User: The target is a VRR-NUC domain-containing protein from Acetobacter.
Target sequence: MSQHEEDRLHTFIWKAMQFMLPDDAVAWSNENRQCGPREGFRRKQRGCVPGVPDMVVNWKGRPLYIEIKTPKGTVSKVQRDMHKRLKAAGAAVAICRSLEDVVYFLETHDVPLKGAVMA
Starting minibinder: MVLIVNPERIKTKENKLRTLDKIYDVASATLDMYDDGMITKEEARKTIQSLNDVVAKWKGEKPKPVDLDKSSKEIRKEFRKDVEEAKEVLLQ

In silico complex, binder last:
Amino acid sequence: MSQHEEDRLHTFIWKAMQFMLPDDAVAWSNENRQCGPREGFRRKQRGCVPGVPDMVVNWKGRPLYIEIKTPKGTVSKVQRDMHKRLKAAGAAVAICRSLEDVVYFLETHDVPLKGAVMA
Amino acid sequence: MVLIVNPERIKTKENKLRTLDKIYDVASATLDMYDDGMITKEEARKTIQSLNDVVAKWKGEKPKPVDLDKSSKEIRKEFRKDVEEAKEVLLQ
């Protein structure tokens, strides 16, 4: 159930971002759905890395990574280690538990958004 | 979690048409979260009302109150129809 709720939150945020992001932002989601060991092995062979955040927004040459969590969701050690590496490489990273969190993150990094979010 | 859209920030016909394509998707995702108990009825109503009001404005019509006592299937069907009508108005 918590994976289902996280998927719903991710979907809602992604769809809201599609009309809020400026036209010259480029964004996508990374597939993090659980899979069996055969597919997990094949993903590793292709270079899929554990702990990569759920989404990235590319704006004016800087990647802004977004990890989606439900209000009660925990950030794993693998995710924390990856976030640290991404920040050291010059990216911005945030854990977001709502659309409001995403808007705050993007605005504090100067991304000009086209809409508003109310609490 | 409530999304409020300001239609006055969406000026060109092309941008309005692109926004209409996305409005249905957001309304549908909102209903999914509501149906799963992740947001309250009032949160869902306010968000869907905000989206509905934009569609009604671009159709040149007075917005109707959103009724969440209808099934999600009925709400989606009516919303899709309203979006398609708004597109036809903008393309005239």
């Amino acid at each position: 159930m918590s994976q289902h709720e996280e998927d719903r939150l991710h979907t809602f945020i992604w769809k809201a971002m599609q009309f809020m992001l400026p036209d010259d932002a480029v964004a996508w989601s990374n597939e993090n759905r659980q899979c069996g060991p055969r597919e997990g092995f094949r993903r590793k062979q292709r270079g899929c890395v554990p702990g990569v955040p759920d989404m990235v927004v590319n704006w004016k040459g800087r990647p802004l990574y977004i990890e989606i969590k439900t209000p009660k969701g925990t950030v794993s050690k693998v995710q924390r280690d990856m976030h640290k590496r991404l920040k050291a490489a010059g990216a911005a990273v945030a854990i977001c538990r709502s659309l409001e969190d995403v808007v705050y993150f993007l605005e504090t990094h100067d991304v000009p958004l086209k809409g508003a979010v109310m609490a | 979690m409530v999304l409020i859209v300001n239609p006055e920030r969406i000026k060109t016909k092309e941008n309005k048409l692109r926004t209409l394509d996305k409005i249905y998707d957001v309304a549908s995702a909102t209903l999914d979260m509501y149906d799963d108990g992740m947001i309250t009825k009032e949160e869902a109503r306010k968000t869907i009302q905000s989206l509905n009001d934009v569609v009604a404005k671009w159709k040149g019509e007075k917005p109707k109150p959103v009724d969440l006592d209808k099934s999600s299937k009925e709400i989606r069907k009516e919303f899709r129809k309203d979006v398609e009508e708004a597109k036809e108005v903008l393309l005239q």

Expert: All structures and binding effects here are computed estimates, untested by experiment.

User: Binder Asp25 rests against target Lys15. Comment on whether D25N favours or disfavours binding.

Expert: It favours predicted binding and is carried forward. Asn25 still meets Lys15, and contacts appear elsewhere, including binder Leu3 with target Met20. The local contact does not explain why losing the charge helps.

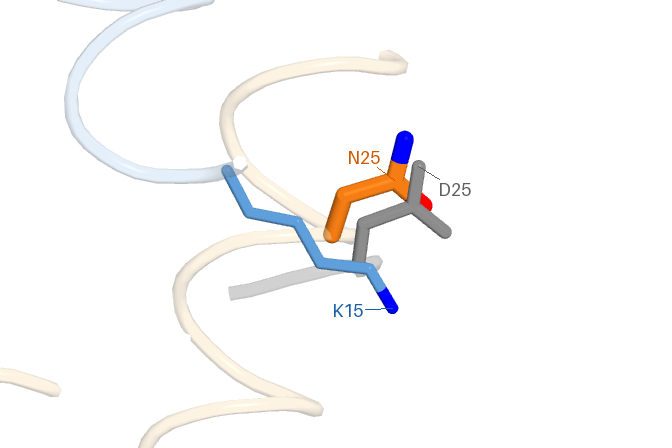
D25N beside target Lys15, with the old side chain gray, the new one orange and target residues blue. In every panel, a dashed line is a polar contact in that particular model; the text follows the consensus of the predictions, so the two can differ.

User: Binder Asn15 grazes target Asp23, while Ala56 has no steady contact. Should I prioritize N15S+A56M?

Expert: No particular reason; predicted binding is about the same, so neither is kept. Ser15 only brushes target Lys114 and Met56 finds no partner, suggesting both positions are peripheral.

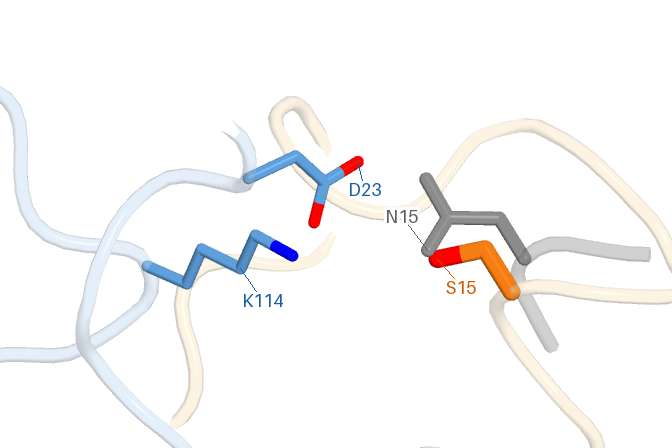
N15S with target Asp23 and Lys114.

User: Leu3, in the binder's strand, touches target Met20. Does L3M strengthen the hold?

Expert: No, modelled binding gets much weaker. Met3 makes a backbone hydrogen bond with target Val117, but the one between binder Val2 and target Met118 disappears. The longer side chain may disturb how the strands pair.

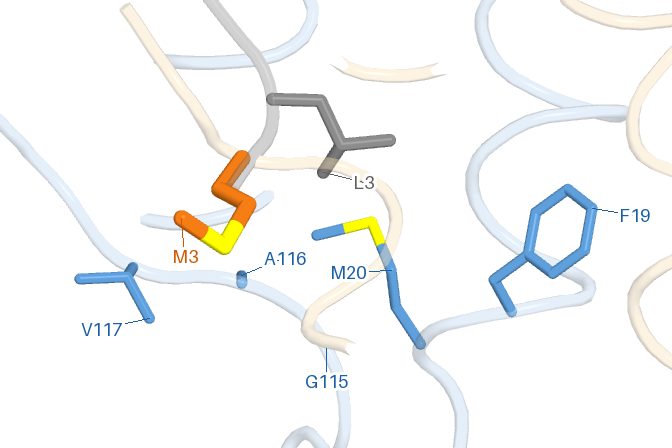
L3M with target Phe19, Met20 and Val117.

User: Val54, in the binder's second helix, has no lasting target contact. Does V54A favour or disfavour binding?

Expert: It does neither in the predictions, so Val54 stays. Ala54 is also out of contact, which probably explains the indifference, although binder Asn6 loses a backbone hydrogen bond to target Lys114.

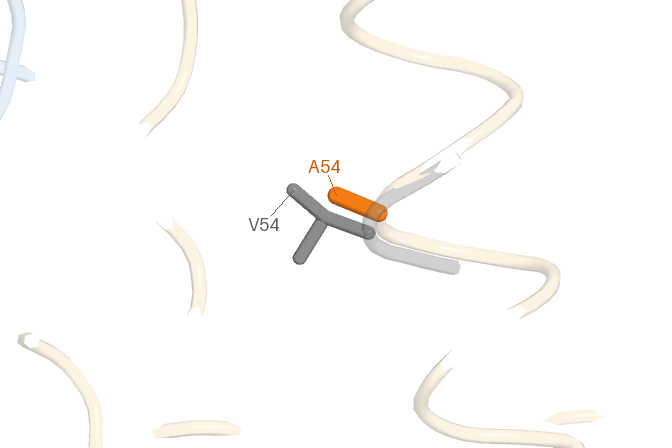
V54A, with no target residue near enough to draw.

User: Ile23, in the binder's first helix, lies against target Phe19. Should I prioritize I23L?

Expert: No particular reason; expected binding is essentially unchanged, and Ile23 stays. Leucine also reaches Phe19, so a similarly sized hydrophobic side chain seems to serve the ring equally well.

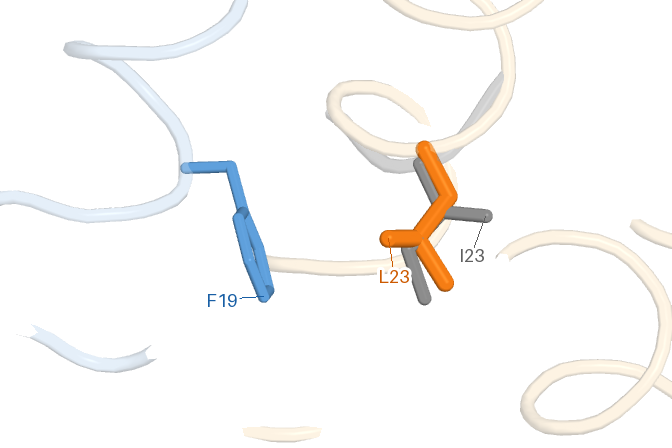
I23L beside target Phe19.

User: Binder loop residue Arg9 touches target Lys114 and hydrogen-bonds to the Leu113 backbone, while binder Thr19 meets target Phe19. Does R9M+T19S strengthen binding?

Expert: Yes, predicted binding strengthens greatly, making this the best design so far. Met9 lies against target Pro112 and Lys114, Ser19 only skims Phe19, and binder Ile10 gains contact with Lys114. Removing a positive charge near lysine may help, as may less bulk beside Phe19, but neither replacement can be credited alone.

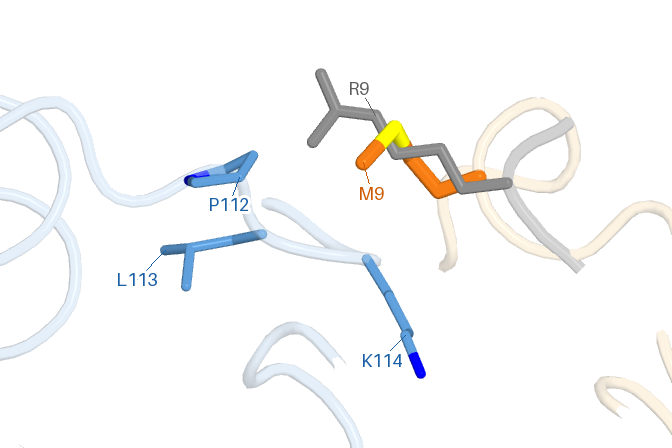
R9M with target Pro112, Leu113 and Lys114.

User: Binder Val2 pairs its backbone with target Met118, and binder Arg18 forms a salt bridge with target Asp23. Comment on whether V2L+R18E favours binding.

Expert: It disfavours binding in the model. Leu2 keeps the pairing and adds packing with target Met118 and Ala119, while Glu18 puts a negative charge near Asp23. Trading attraction for repulsion is a plausible cause, though this mutant does not isolate it.

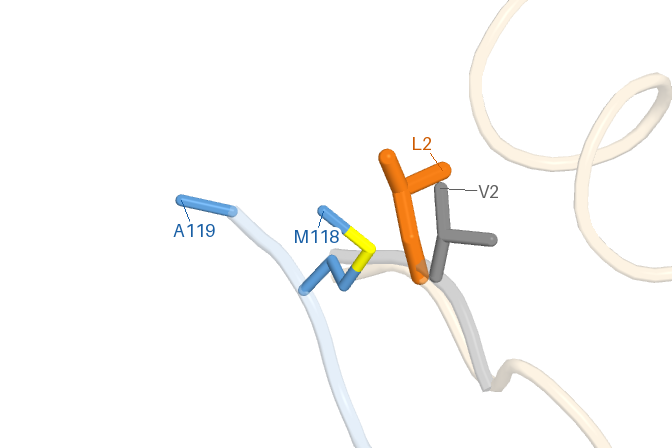
V2L with target Met118 and Ala119.

User: Binder Val2 bonds to the backbone of target Met118, and binder Ser19 skims target Phe19. Should I prioritize V2R+S19T?

Expert: No, deprioritize it; predicted binding falls sharply. Arg2 keeps the backbone bond and Thr19 presses on Phe19, but binder Met9 loses target Pro112, and binder Ile10 loses target Phe19 and Lys114. Threonine's extra methyl might displace that loop, though Arg2 could also be responsible.

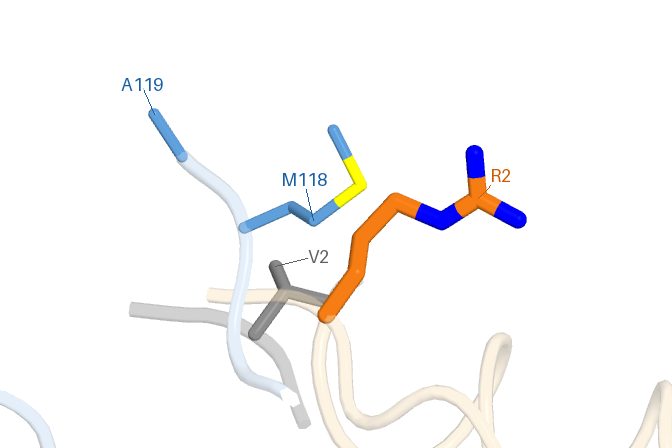
V2R with target Met118 and Ala119.

User: Binder Met9 sits against target Pro112 and Lys114. Does M9D strengthen the hold?

Expert: No, computed binding stays roughly where it was, and Met9 remains. Asp9 merely brushes target Gly115, and binder Asn6 loses its contacts with Lys114. Methionine's packing thus looks dispensable, hinting that the earlier gain comes from removing Arg9 or introducing Ser19.

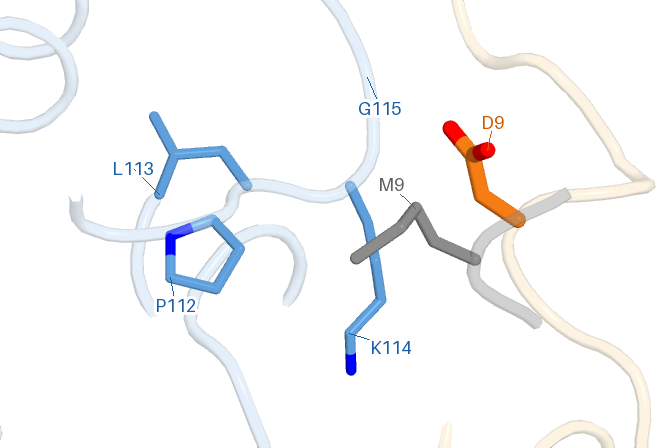
M9D with target Pro112, Lys114 and Gly115.

User: Binder Ile23 contacts target Phe19. Does I23D favour or disfavour binding?

Expert: It strongly disfavours predicted binding. The new aspartate hardly reaches Phe19, and binder Arg18 loses its salt bridge to target Asp23. Since leucine is tolerated, this position probably needs a hydrophobic side chain; a short, charged one is costly to shield from water.

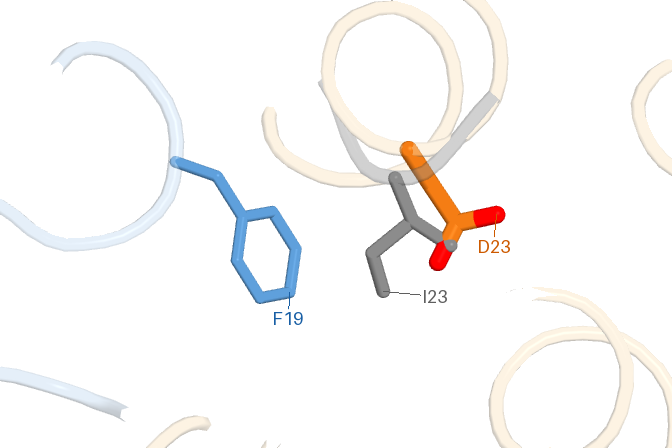
I23D beside target Phe19.

User: Ala29, in the binder's first helix, nestles against target Phe12 and Lys15. Should I prioritize A29L?

Expert: No, deprioritize it; expected binding falls steeply. The binder cannot be placed reliably on the target, so its new contacts are unknown. Leucine is probably too large for a space that suits alanine's methyl group.

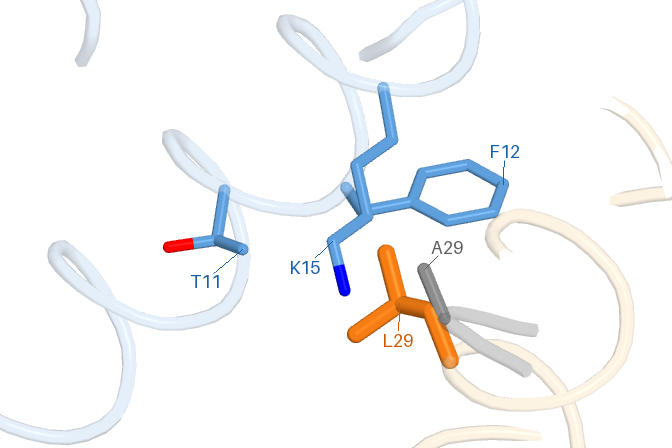
A29L with target Thr11, Phe12 and Lys15.

User: Binder Met1 touches target Ser98, Leu99, Glu100 and Val117, and binder loop residue Met38 touches target Glu5 and Arg8. Does M1I+M38F strengthen binding?

Expert: No, modelled binding gets weaker. Ile1 retains only Glu100, while Phe38 keeps both partners and adds target His4. Branched isoleucine may lack methionine's reach, but the rigid ring could also contribute.

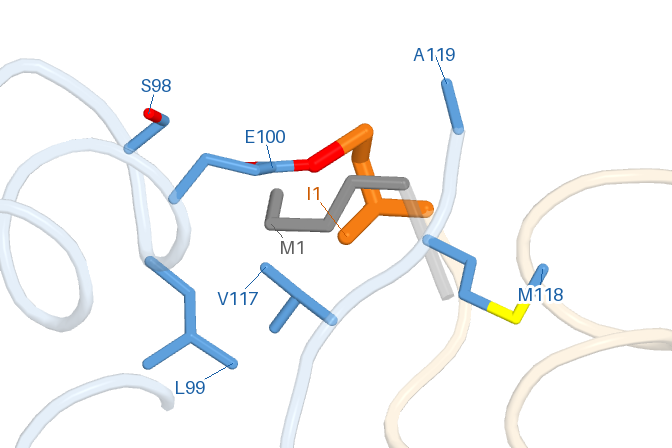
M1I with target Ser98, Leu99, Glu100 and Val117.

User: With binder Met38 lying along target Glu5 and Arg8, comment on whether M38E favours binding.

Expert: It is predicted to disfavour binding. Glu38 touches Glu5 but no longer Arg8, and the neighbouring negative charges probably repel each other.

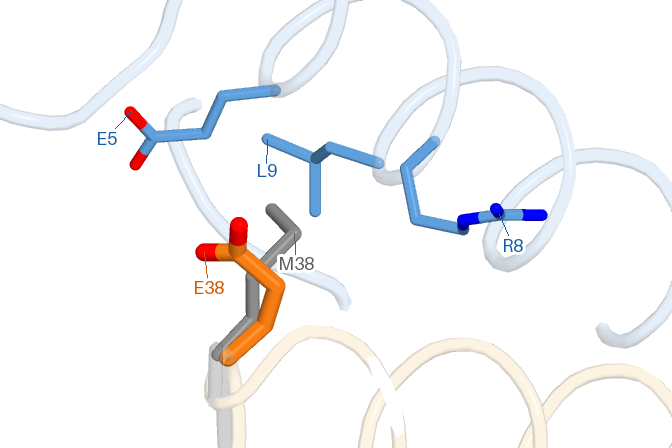
M38E with target Glu5, Arg8 and Leu9.

User: Binder Met9 meets target Pro112 and Lys114, and binder Met38 meets target Glu5 and Arg8. Should I prioritize M9Y+M38R?

Expert: No, deprioritize it; computed binding drops a long way. Tyr9 touches target Leu113 and Lys114. Arg38 forms a salt bridge with Glu5 but leaves Arg8, and binder Asp36 loses its hydrogen bond to target His4. The new bridge apparently cannot offset the costs, which may come from either replacement.

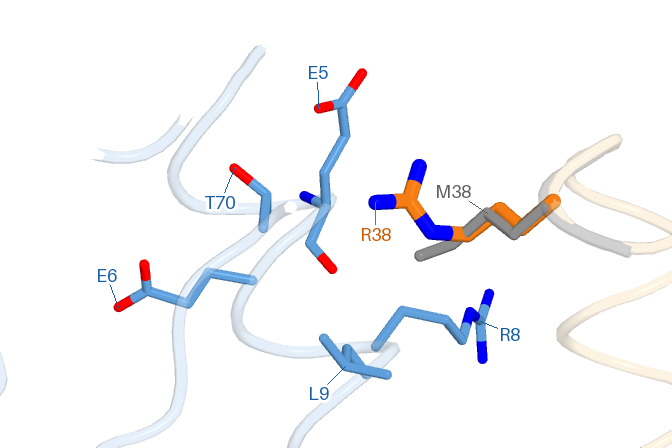
M38R with target Glu5, Glu6, Arg8 and Leu9.

User: Binder loop residue Pro7 makes no consistent target contact. Does P7E strengthen the hold?

Expert: Yes, it strengthens predicted binding and gives the best design so far. Glu7 has no steady partner either, but binder Ile4 gains packing with target Ala116, and binder Asn6 hydrogen-bonds to the backbone of target Leu113. Removing proline's rigid ring may let these neighbours settle closer.

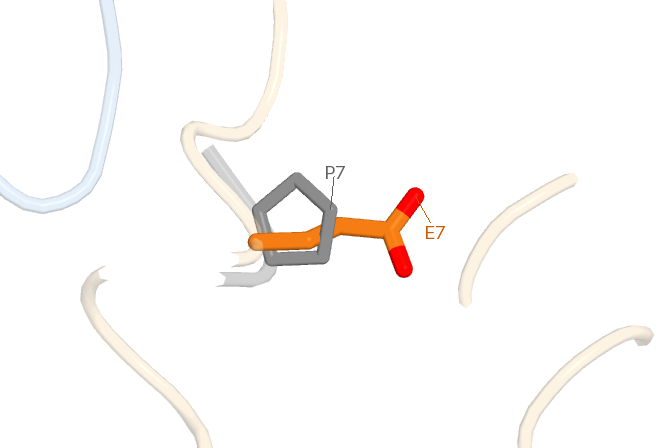
P7E, with no target residue near enough to draw.

User: In the binder's strand, Leu3 now touches target Leu99, and Val5 touches target Phe19. Does L3M+V5I favour or disfavour binding?

Expert: It disfavours modelled binding. Met3 shifts to target Phe19 and Met20, Ile5 stays on Phe19, and binder Ile4 loses its packing with target Ala116. The earlier L3M mutant suggests that methionine again unsettles the strand.

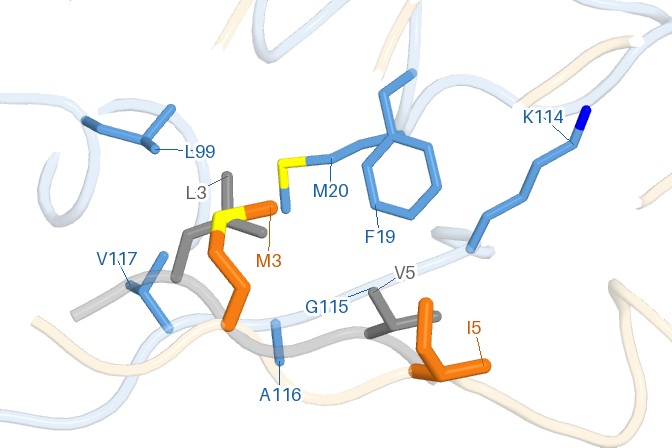
L3M+V5I with target Phe19, Met20, Leu99 and Ala116.

User: Binder Ile4 pairs its backbone with target Ala116 and rests against Ala116 and Met118. Should I prioritize I4V?

Expert: No particular reason; predicted binding hardly moves, so Ile4 stays. Valine preserves these contacts, and being β-branched too, it probably suits the strand just as well.

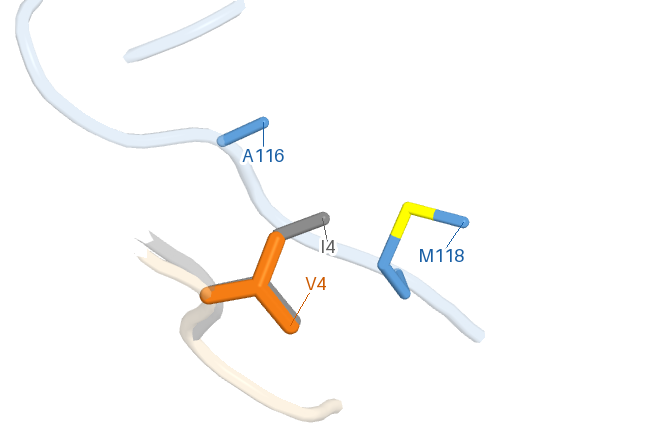
I4V with target Ala116 and Met118.

User: Binder Val5 leans on target Phe19. Does V5I alone strengthen binding?

Expert: No, expected binding stays about level, and Val5 remains. Ile5 keeps the Phe19 contact, apparently with room for its extra carbon. This points to L3M as the harmful part of L3M+V5I.

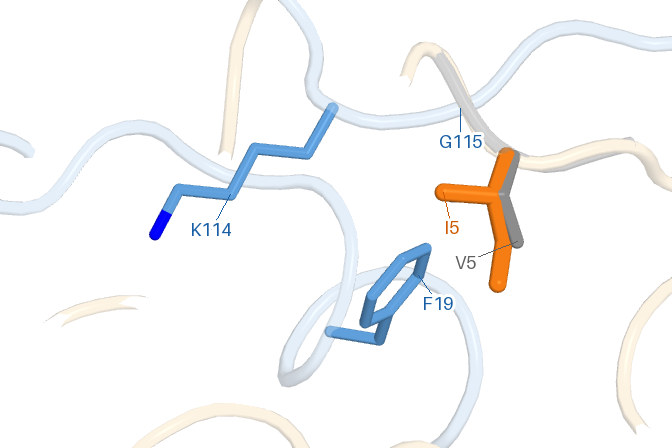
V5I with target Phe19, Lys114 and Gly115.

User: Binder Met38 still contacts target Glu5 and Arg8. Comment on whether M38D favours binding.

Expert: It disfavours predicted binding. Asp38 forms a salt bridge with Arg8 but sits near the like-charged Glu5, and binder Asp32 loses its own bridge to Arg8. The mutant seems to exchange one bridge for another while adding repulsion.

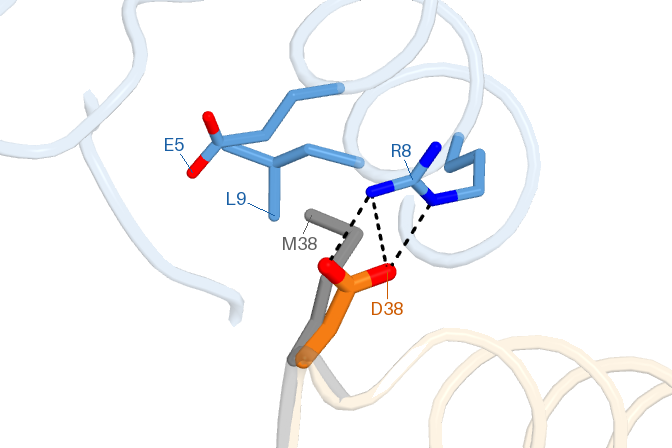
M38D with target Glu5, Arg8 and Leu9.

User: Which design comes out best overall?

Expert: The one carrying P7E+R9M+T19S+D25N. It is predicted to bind far better than the start, with a confidently modelled interface.
Its sequence: MVLIVNEEMIKTKENKLRSLDKIYNVASATLDMYDDGMITKEEARKTIQSLNDVVAKWKGEKPKPVDLDKSSKEIRKEFRKDVEEAKEVLLQ

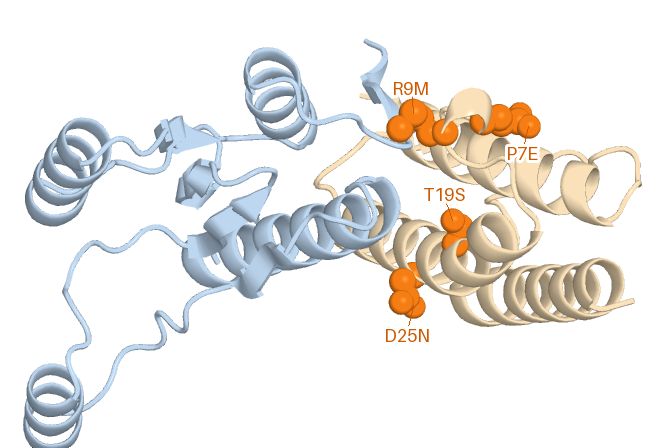
The final complex, with the target pale blue, the binder pale orange and side chains that differ from the start as orange spheres.

User: What does this target want from a binder?

Expert: The predictions favour a binder strand whose Val2 and Ile4 pair with the backbone of target Met118 and Ala116. Leucine is preferred to methionine at position 3, while valine or isoleucine serves at 4 and 5. In the following loop, where Asn6 bonds to target Leu113 and Lys114, they favour glutamate over proline at 7. Met9 and Ser19 are favoured together, though aspartate also serves at 9.

Along the binder's first helix, they favour hydrophobic isoleucine or leucine at 23 against target Phe19, neutral Asn25 beside target Lys15, and small Ala29 against target Phe12. The best model also keeps salt bridges from binder Arg18 to target Asp23, and from binder Asp32 and Asp36 to target Arg8, with flexible, uncharged Met38 beside target Glu5 and Arg8.

The binder features they most clearly disfavour are methionine at 3, added bulk at 29, and an acidic side chain at 23 or 38.